# Changing a nanobody's interface with a Paenibacillus DUF5071 protein

The starting design is a 117-residue nanobody set against a largely helical surface of a DUF5071 domain-containing protein from Paenibacillus. All structures and binding effects here are computed, and none is measured.

Target sequence: MAAGYKLAYSRKVCNLLLTVPKETVPYVAEVLNGGDDIWKEWCLQCYVSQLPEEFRHPLETQIQRIAYNPTKGEELEEVHITARELLKDFS

Starting nanobody: EVQLVESGGGLVQTGGSLRLSCTASGSISSFIVMGWYRQVPGTQYELVAGIAIGDNTYYEDSVKGRFTISRDNAKNTLYLQMNSLKPEDTGMYYCAGIYIDSPRESWGQGTQVTVSS

In silico complex, binder last:
Amino acid sequence: MAAGYKLAYSRKVCNLLLTVPKETVPYVAEVLNGGDDIWKEWCLQCYVSQLPEEFRHPLETQIQRIAYNPTKGEELEEVHITARELLKDFS
Amino acid sequence: EVQLVESGGGLVQTGGSLRLSCTASGSISSFIVMGWYRQVPGTQYELVAGIAIGDNTYYEDSVKGRFTISRDNAKNTLYLQMNSLKPEDTGMYYCAGIYIDSPRESWGQGTQVTVSS
Repeated sequence: MAAGYKLAYSRKVCNLLLTVPKETVPYVAEVLNGGDDIWKEWCLQCYVSQLPEEFRHPLETQIQRIAYNPTKGEELEEVHITARELLKDFS
Repeated sequence: EVQLVESGGGLVQTGGSLRLSCTASGSISSFIVMGWYRQVPGTQYELVAGIAIGDNTYYEDSVKGRFTISRDNAKNTLYLQMNSLKPEDTGMYYCAGIYIDSPRESWGQGTQVTVSS
């Protein structure tokens, strides 16, 4: 592994995923349903924040759950705060 | 864990071509993104080209039009076709992938590309 570099958190990788939202939204939905709260925060901050409106519907229920019924881990990683901010743009 | 092994590096003259291969020990469908990184000694790693699920691609500006990333899912192999090589392309080239369901990455050991004047 390259020292000090995390491929998963690269803005360039996020932008690549956004070029194929129809294909990548389901995988982001799986991340949001999973247990890695750091990965959830990255997906919300980088991917969902830039996701065109027409692709947002499959993610809305889980973003609402995180915003208003977060797990302890989601609170520690502040995922719920990011989710709440995103929901302001969804309505 | 999926292991990645690069091959195809070597010494080539300016203007020449090389094709790098990255063979995976398991399905490359395990990755939401795969890519090629390069490092010149004393520098940071640079993402040269990437490919997402669905086959959309990214290229660093300095390689656009000269390099082509592709993959063969049946062979579990990622490729980098490098044409019109320049001395500035010299470096160690690494294959890497991000797992679809985790903040984990797999990296290969690297293959050396040296472009002489």

Numbering is sequential along each chain, without an antibody numbering scheme. The binder's CDR1 rests against target Leu16, Leu17 and Tyr27, while CDR2 covers target Lys12, Leu16, Thr19 and Val20. CDR3 meets target Lys6, Leu7, Ala8, Val13 and Trp39. The framework touches the target's N-terminal stretch and forms a salt bridge from binder Glu60 to target Lys12.

Each trial changes the template, the best design so far, which is replaced only when a variant is predicted to bind better.

## Trial 1: p.Asn56Gln + p.Ile100Leu

Binder Asn56 in CDR2 hydrogen-bonds to target Thr19 and touches target Val20; binder Ile100 in CDR3 grazes target Tyr27. Upon these changes, the complex is predicted to form about as readily. Gln56 keeps both neighbours but loses the hydrogen bonds, suggesting that they are dispensable. Leu100 still only grazes the tyrosine.

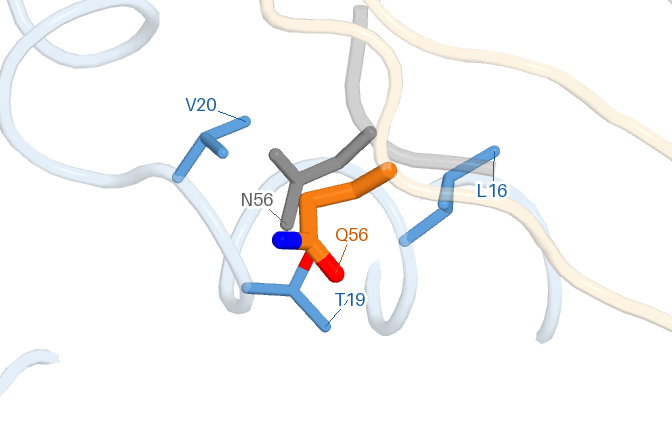
The p.Asn56Gln change beside target Leu16, Thr19 and Val20, with the old side chain gray, the new one orange and target residues blue. The close-ups each come from a single predicted structure, whose polar contacts are dashed; some don't hold up in repeat predictions, and the text doesn't count them.

## Trial 2: p.Ala52Asp + p.Ser102Glu

Binder Ala52 in CDR2 rests against target Leu16, and binder Ser102 in CDR3 brushes target Trp39. With both changes, the modelled complex seems far more loosely bound. No reliable arrangement emerges. Placing carboxylates against nonpolar groups may cost them their hydration, though either change could be responsible.

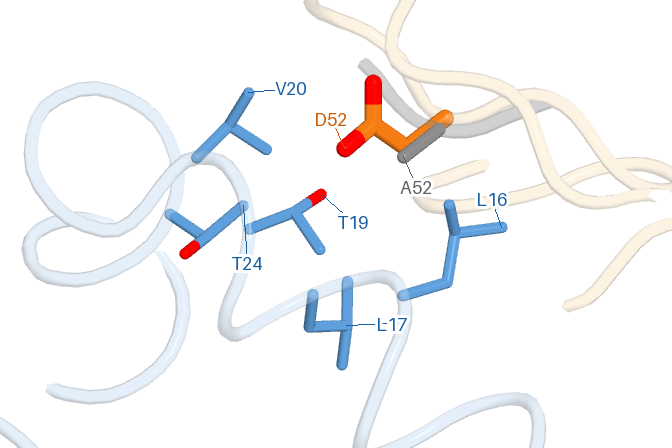
The p.Ala52Asp change near target Leu16, Leu17 and Val20, with the variant laid onto the template's pose.

## Trial 3: p.Ala52Thr + p.Tyr58Phe

Binder Ala52 and Tyr58, both in CDR2, share target Leu16, and Tyr58 also touches target Lys12. Predicted binding after these changes is worse than the template's. The binder's placement becomes uncertain. Threonine's branch may crowd the leucine, but the loss of the tyrosine hydroxyl could also matter.

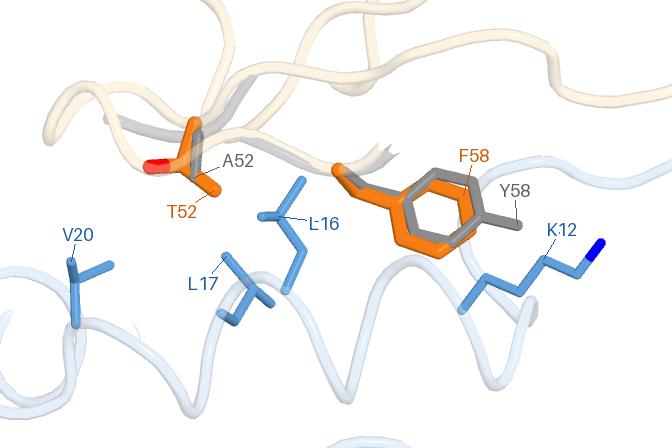
The p.Ala52Thr + p.Tyr58Phe changes near target Lys12 and Leu16, with the variant laid onto the template's pose.

## Trial 4: p.Ile32Leu

Binder Ile32 in CDR1 lies against target Leu17 and Tyr27. Upon this change, the complex is expected to form about as readily. Leu32 keeps both contacts and adds target Thr24, while binder Asn56 loses its bond to the target Thr19 backbone. The site apparently accepts either isomer.

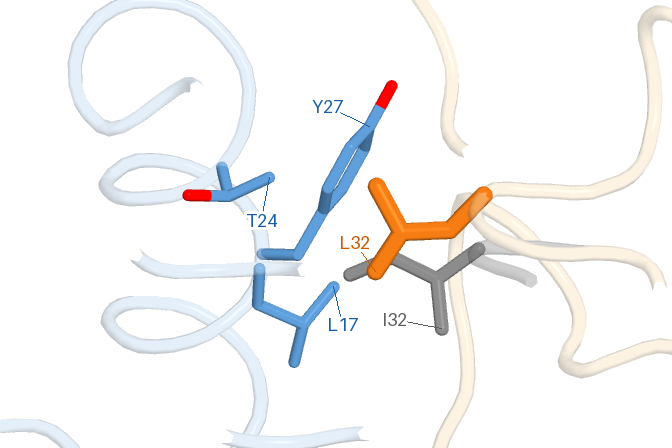
The p.Ile32Leu change among target Leu17, Thr24 and Tyr27.

## Trial 5: p.Ser29Phe + p.Ser102Gly

Binder Ser29 in CDR1 has no lasting target contact, and binder Ser102 brushes target Trp39. With these changes, the modelled complex seems about as tightly bound. Phe29 stays clear of the target, and Gly102 still skims the tryptophan. A few contacts disappear elsewhere, but neither serine side chain appears essential.

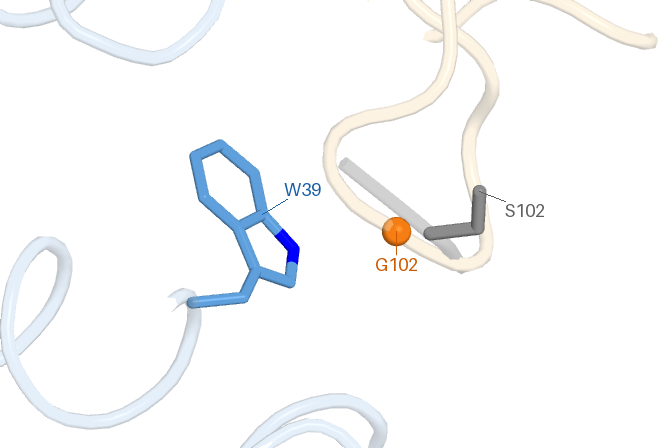
The p.Ser102Gly change beside target Trp39.

## Trial 6: p.Pro103Asp

Binder Pro103 in CDR3 leans on target Trp39. Predicted binding after the change is on par with the template's. Asp103 keeps that contact, hydrogen-bonds to target Tyr9 and uses its backbone to bond to target Lys6. It also approaches target Asp36, where repulsion between like charges may cancel the gains.

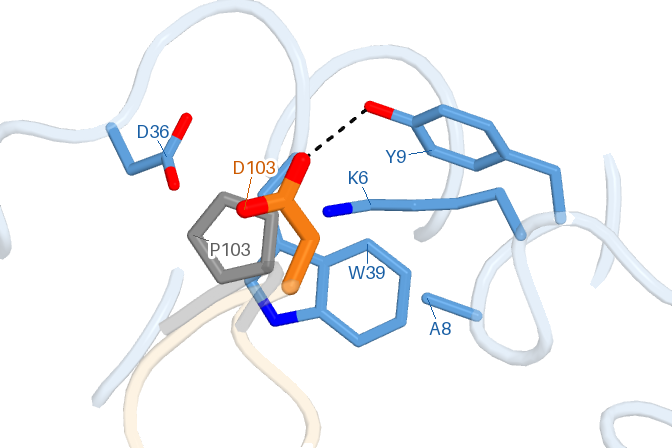
The p.Pro103Asp change among target Lys6, Tyr9, Asp36 and Trp39.

## Trial 7: p.Ile32Trp + p.Ile53Val

Binder Ile32 contacts target Leu17 and Tyr27, while binder Ile53 in CDR2 grazes target Val20 and Thr24. Upon these changes, the complex is predicted to form about as readily. Trp32 additionally reaches target Val28, Val31 and Trp39, and Val53 meets target Tyr27. Binder Tyr37 and Tyr58 lose touch with target Tyr5 and Lys12, respectively, perhaps offsetting the broader packing.

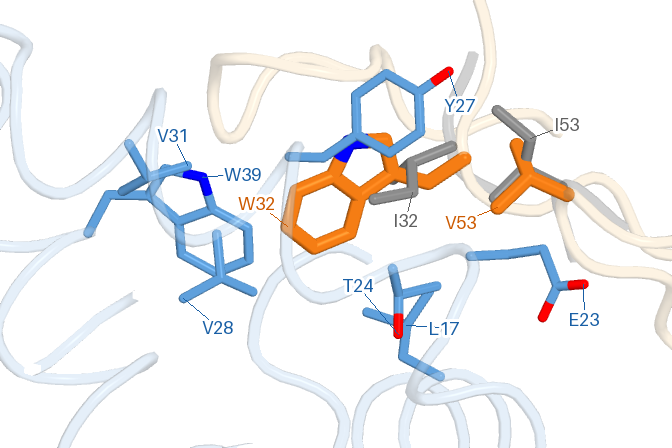
The p.Ile32Trp + p.Ile53Val changes near target Leu17, Tyr27, Val28, Val31 and Trp39.

## Trial 8: p.Ile51Glu + p.Ala96Gln

Binder Ile51 in CDR2 skims target Leu16, and binder Ala96 at the base of CDR3 touches target Leu7. With both changes, the modelled complex seems more loosely bound. Its geometry is unresolved. Either polar side chain might suit its leucine neighbour poorly or disturb the nanobody's own packing.

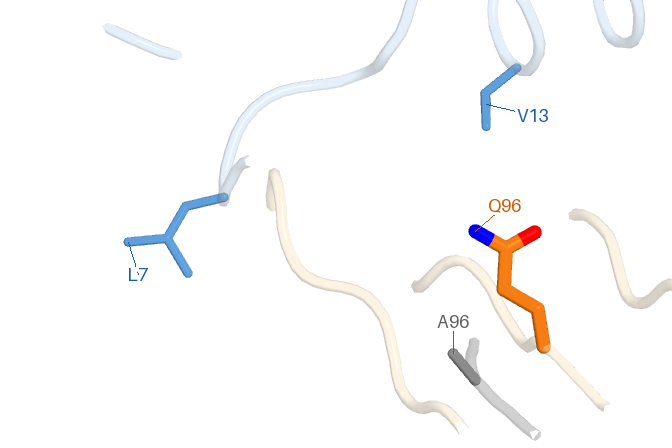
The p.Ala96Gln change near target Leu7 and Val13.

## Trial 9: p.Gly50Trp

Binder Gly50 in CDR2 makes only faint contact with target Leu16. Predicted binding after the change is worse than the template's. The variant finds no convincing placement, probably because a position with no side chain leaves too little room for an indole ring.

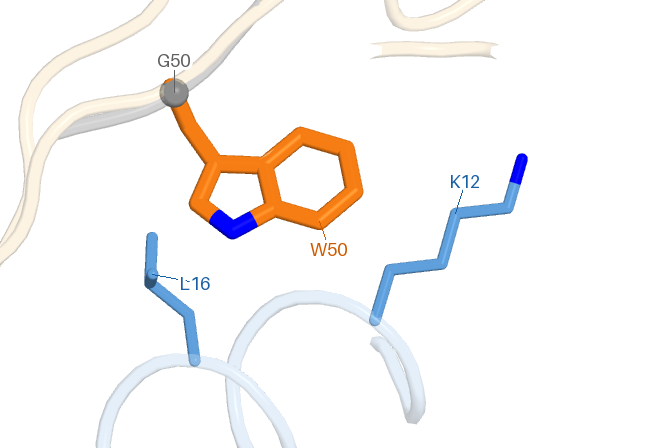
The p.Gly50Trp change near target Lys12 and Leu16, with the variant laid onto the template's pose.

## Trial 10: p.Tyr58Gln

Binder Tyr58 lies against target Lys12 and Leu16. Upon this change, the complex is expected to form about as readily. Gln58 retains only the leucine contact, and the salt bridge between binder Glu60 and target Lys12 disappears. Neither the aromatic ring nor that ion pair seems essential.

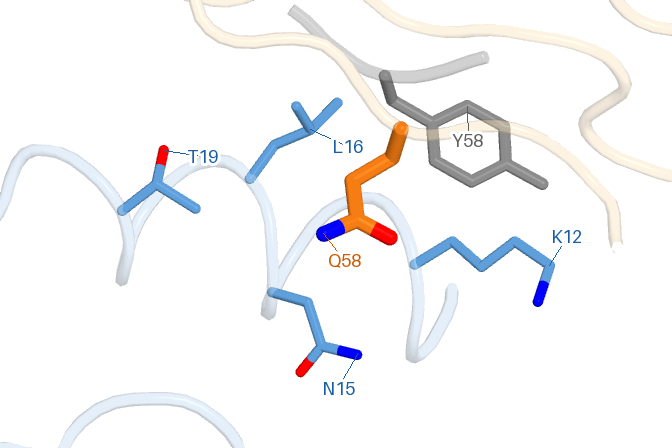
The p.Tyr58Gln change beside target Lys12 and Leu16.

## Trial 11: p.Ala96Gly

Binder Ala96 touches target Leu7. With this change, the modelled complex seems just as tightly bound. Gly96 nearly loses the leucine, while binder Pro103 gains target Val31 and binder Asn56 releases target Val20. The alanine methyl group probably contributes little.

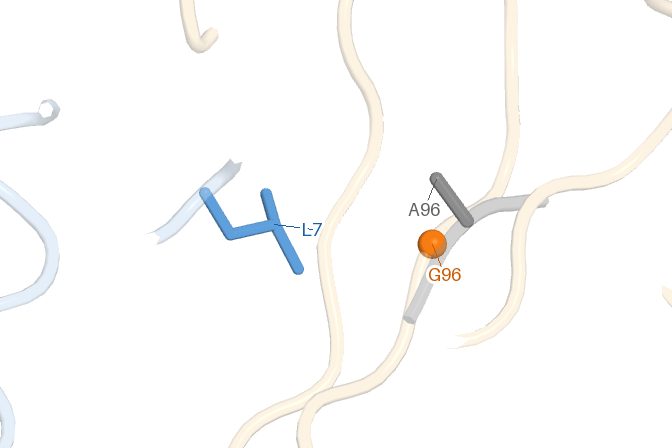
The p.Ala96Gly change beside target Leu7.

## Trial 12: p.Ile51Leu

Binder Ile51 skims target Leu16. Predicted binding after the change is on par with the template's. Leu51 makes the same marginal contact, and keeping the size and nonpolar character probably leaves the surroundings undisturbed.

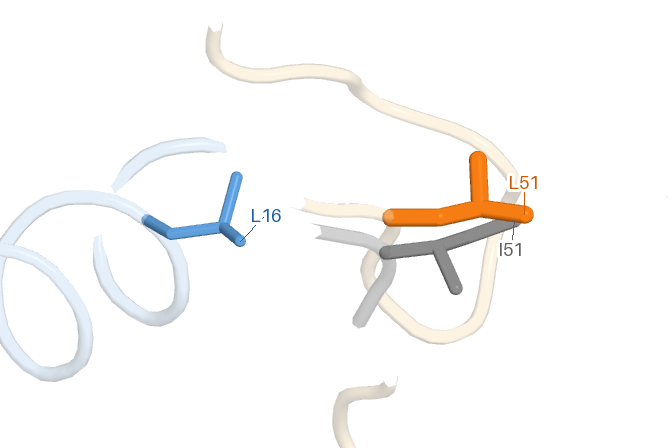
The p.Ile51Leu change beside target Leu16.

## Trial 13: p.Gly50Tyr + p.Pro103Leu

Binder Gly50 lies just within reach of target Leu16, and binder Pro103 leans on target Trp39. Upon these changes, the complex is predicted to form less readily. No dependable structure results. Crowding at position 50 would echo trial 9, although Leu103 may contribute. The starting design remains the template.

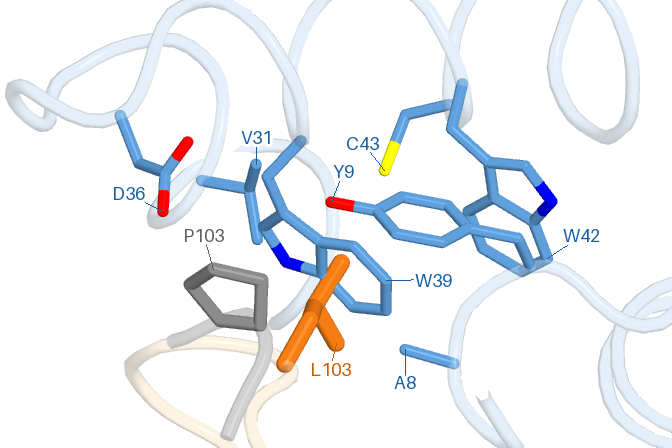
The p.Pro103Leu change near target Tyr9, Val31 and Trp39, with the variant laid onto the template's pose.

## Trial 14: p.Ile98Gln

Binder Ile98 in CDR3 nestles among target Leu7, Ala8, Val13 and Trp39. With this change, the modelled complex seems about as tightly bound. Gln98 gives up the valine but hydrogen-bonds to the target Ala8 backbone. That bond may compensate for lost nonpolar contacts, including those of binder Val33 with target Leu16 and Leu17.

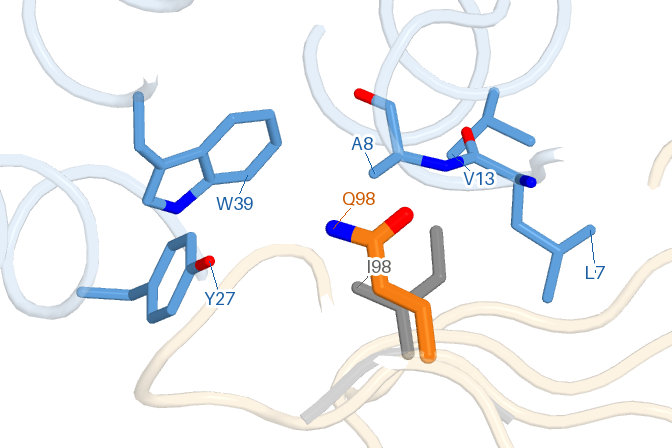
The p.Ile98Gln change among target Leu7, Ala8, Val13 and Trp39.

## Trial 15: p.Ala52Arg

Binder Ala52 presents its methyl group to target Leu16. Predicted binding after the change is far worse than the template's. The binder has no well-defined placement. This single change shows that position 52 is sensitive by itself. Since acidic, neutral and basic replacements all accompany losses, limited space is a likelier cause than charge alone.

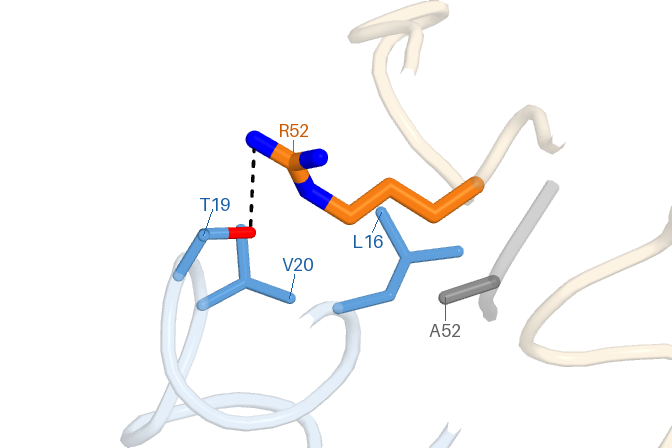
The p.Ala52Arg change near target Leu16, Thr19 and Val20.

## Trial 16: p.Ile32His + p.Ile100Phe

Binder Ile32 contacts target Leu17 and Tyr27, and binder Ile100 grazes the same tyrosine. Upon these changes, the complex is predicted to form more readily, and the variant becomes the template.

His32 keeps only the tyrosine contact. Phe100 settles among target Leu17, Thr24, Val28, Trp42 and Tyr47, and its backbone hydrogen-bonds to target Trp39. The framework contacts shift too: binder Tyr37 leaves target Tyr5 and bonds to the target Ala8 backbone. Histidine may make way for the phenyl ring to enter this largely nonpolar pocket, but neither change is tested alone.

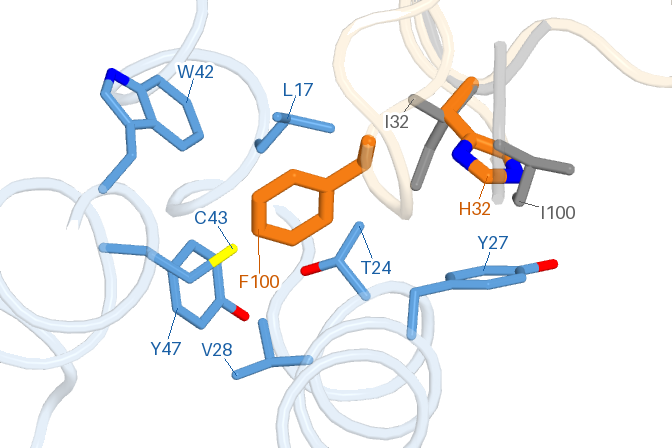
The p.Ile32His + p.Ile100Phe changes near target Leu17, Tyr27, Val28 and Trp42, with the old binder laid onto the new pose.

## Trial 17: p.Ala52Met + p.Glu105Ile

In this template, binder Ala52 touches target Leu16, and binder Glu105 in CDR3 lies along target Ala8 and Tyr9. With both changes, the modelled complex seems far more loosely bound, so neither is kept. The arrangement is again uncertain. Methionine, though nonpolar, may simply be too large at position 52; the effect of Ile105 cannot be separated.

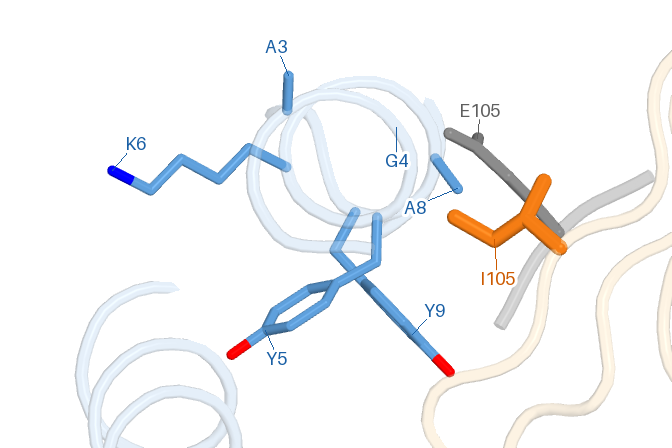
The p.Glu105Ile change near target Tyr5, Ala8 and Tyr9.

## Trial 18: p.Ser102Thr

Binder Ser102 now hydrogen-bonds through its backbone to target Tyr9. Predicted binding after the change is better than the template's, and the variant replaces it. Thr102 makes the same bond, so the contacts do not explain the gain. Its branched side chain might steady the loop.

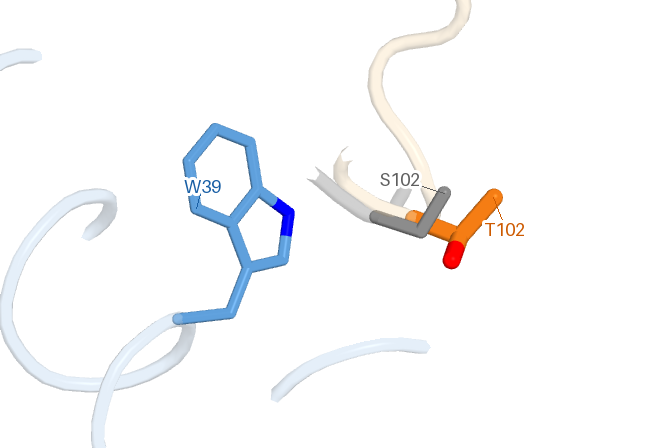
The p.Ser102Thr change beside target Trp39.

## Trial 19: p.Ile98Leu + p.Phe100Ile

Binder Ile98 touches target Ala8, Tyr9 and Val13, while binder Phe100 fills the pocket between target Leu17 and Trp42. Upon these changes, the complex is predicted to form more readily, and both are kept.

Leu98 has the same neighbours as before. Ile100 retains target Leu17, Thr24 and the backbone bond to target Trp39, trading the ring's other contacts for target Tyr27. Binder Glu105 gains a bond to the target Tyr5 backbone. The loop may sit more comfortably, though neither change can take sole credit.

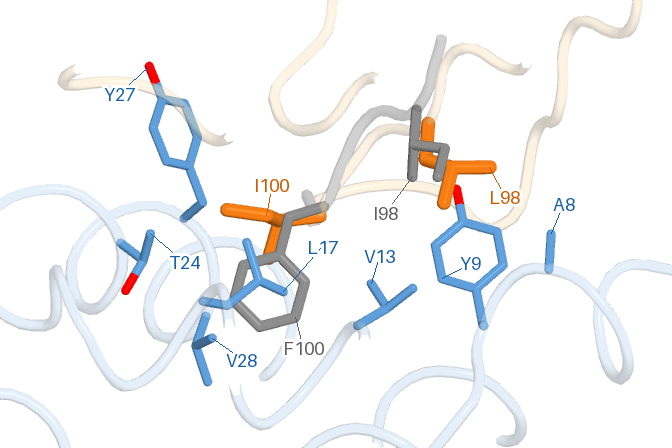
The p.Ile98Leu + p.Phe100Ile changes among target Ala8, Tyr9, Val13, Leu17, Thr24 and Tyr27.

## The final design

The best design overall carries p.Ile32His + p.Ile98Leu + p.Ser102Thr. It is predicted to bind far better than the starting design, with a confidently modelled interface. Binder position 100 is isoleucine again, but now engages residues that it originally missed.

Final nanobody: EVQLVESGGGLVQTGGSLRLSCTASGSISSFHVMGWYRQVPGTQYELVAGIAIGDNTYYEDSVKGRFTISRDNAKNTLYLQMNSLKPEDTGMYYCAGLYIDTPRESWGQGTQVTVSS

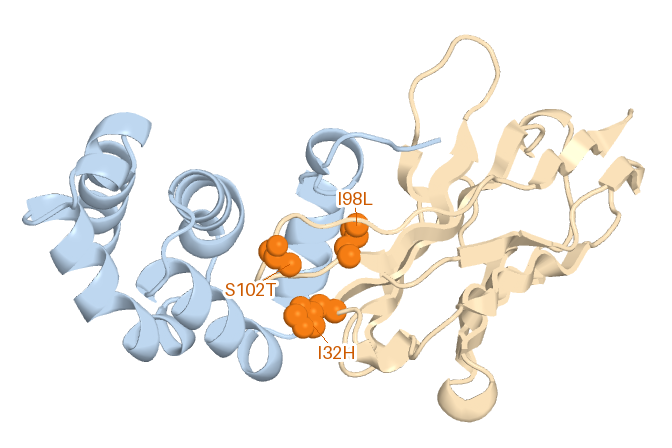
The whole final complex, with the target pale blue, the binder pale orange and side chains that differ from the start as orange spheres.

## What this target wants from a binder

The predictions favor a closely fitted CDR3. Aliphatic side chains suit binder position 98, against target Ala8, Tyr9 and Val13, and position 100, against target Leu17, Thr24 and Tyr27. The backbones of binder residues 99, 102 and 104 hydrogen-bond to target Tyr9, and that of residue 100 to target Trp39. Threonine is favored over serine at 102. Binder Pro103 and Glu105 complete the contact around target Tyr5, while histidine at 32, against target Tyr27, accompanies the improved fit.

Opposite target Leu16, the predictions favor keeping binder Gly50 and Ala52 small. Binder positions 56 and 58 are more forgiving, each tolerating glutamine in the starting design. Avoid aromatic rings at 50 and anything larger than alanine at 52, and be cautious about the pairing of Glu51 with Gln96. Extra contacts alone are a poor guide, since tryptophan at 32 and aspartate at 103 both add them in variants with no predicted gain.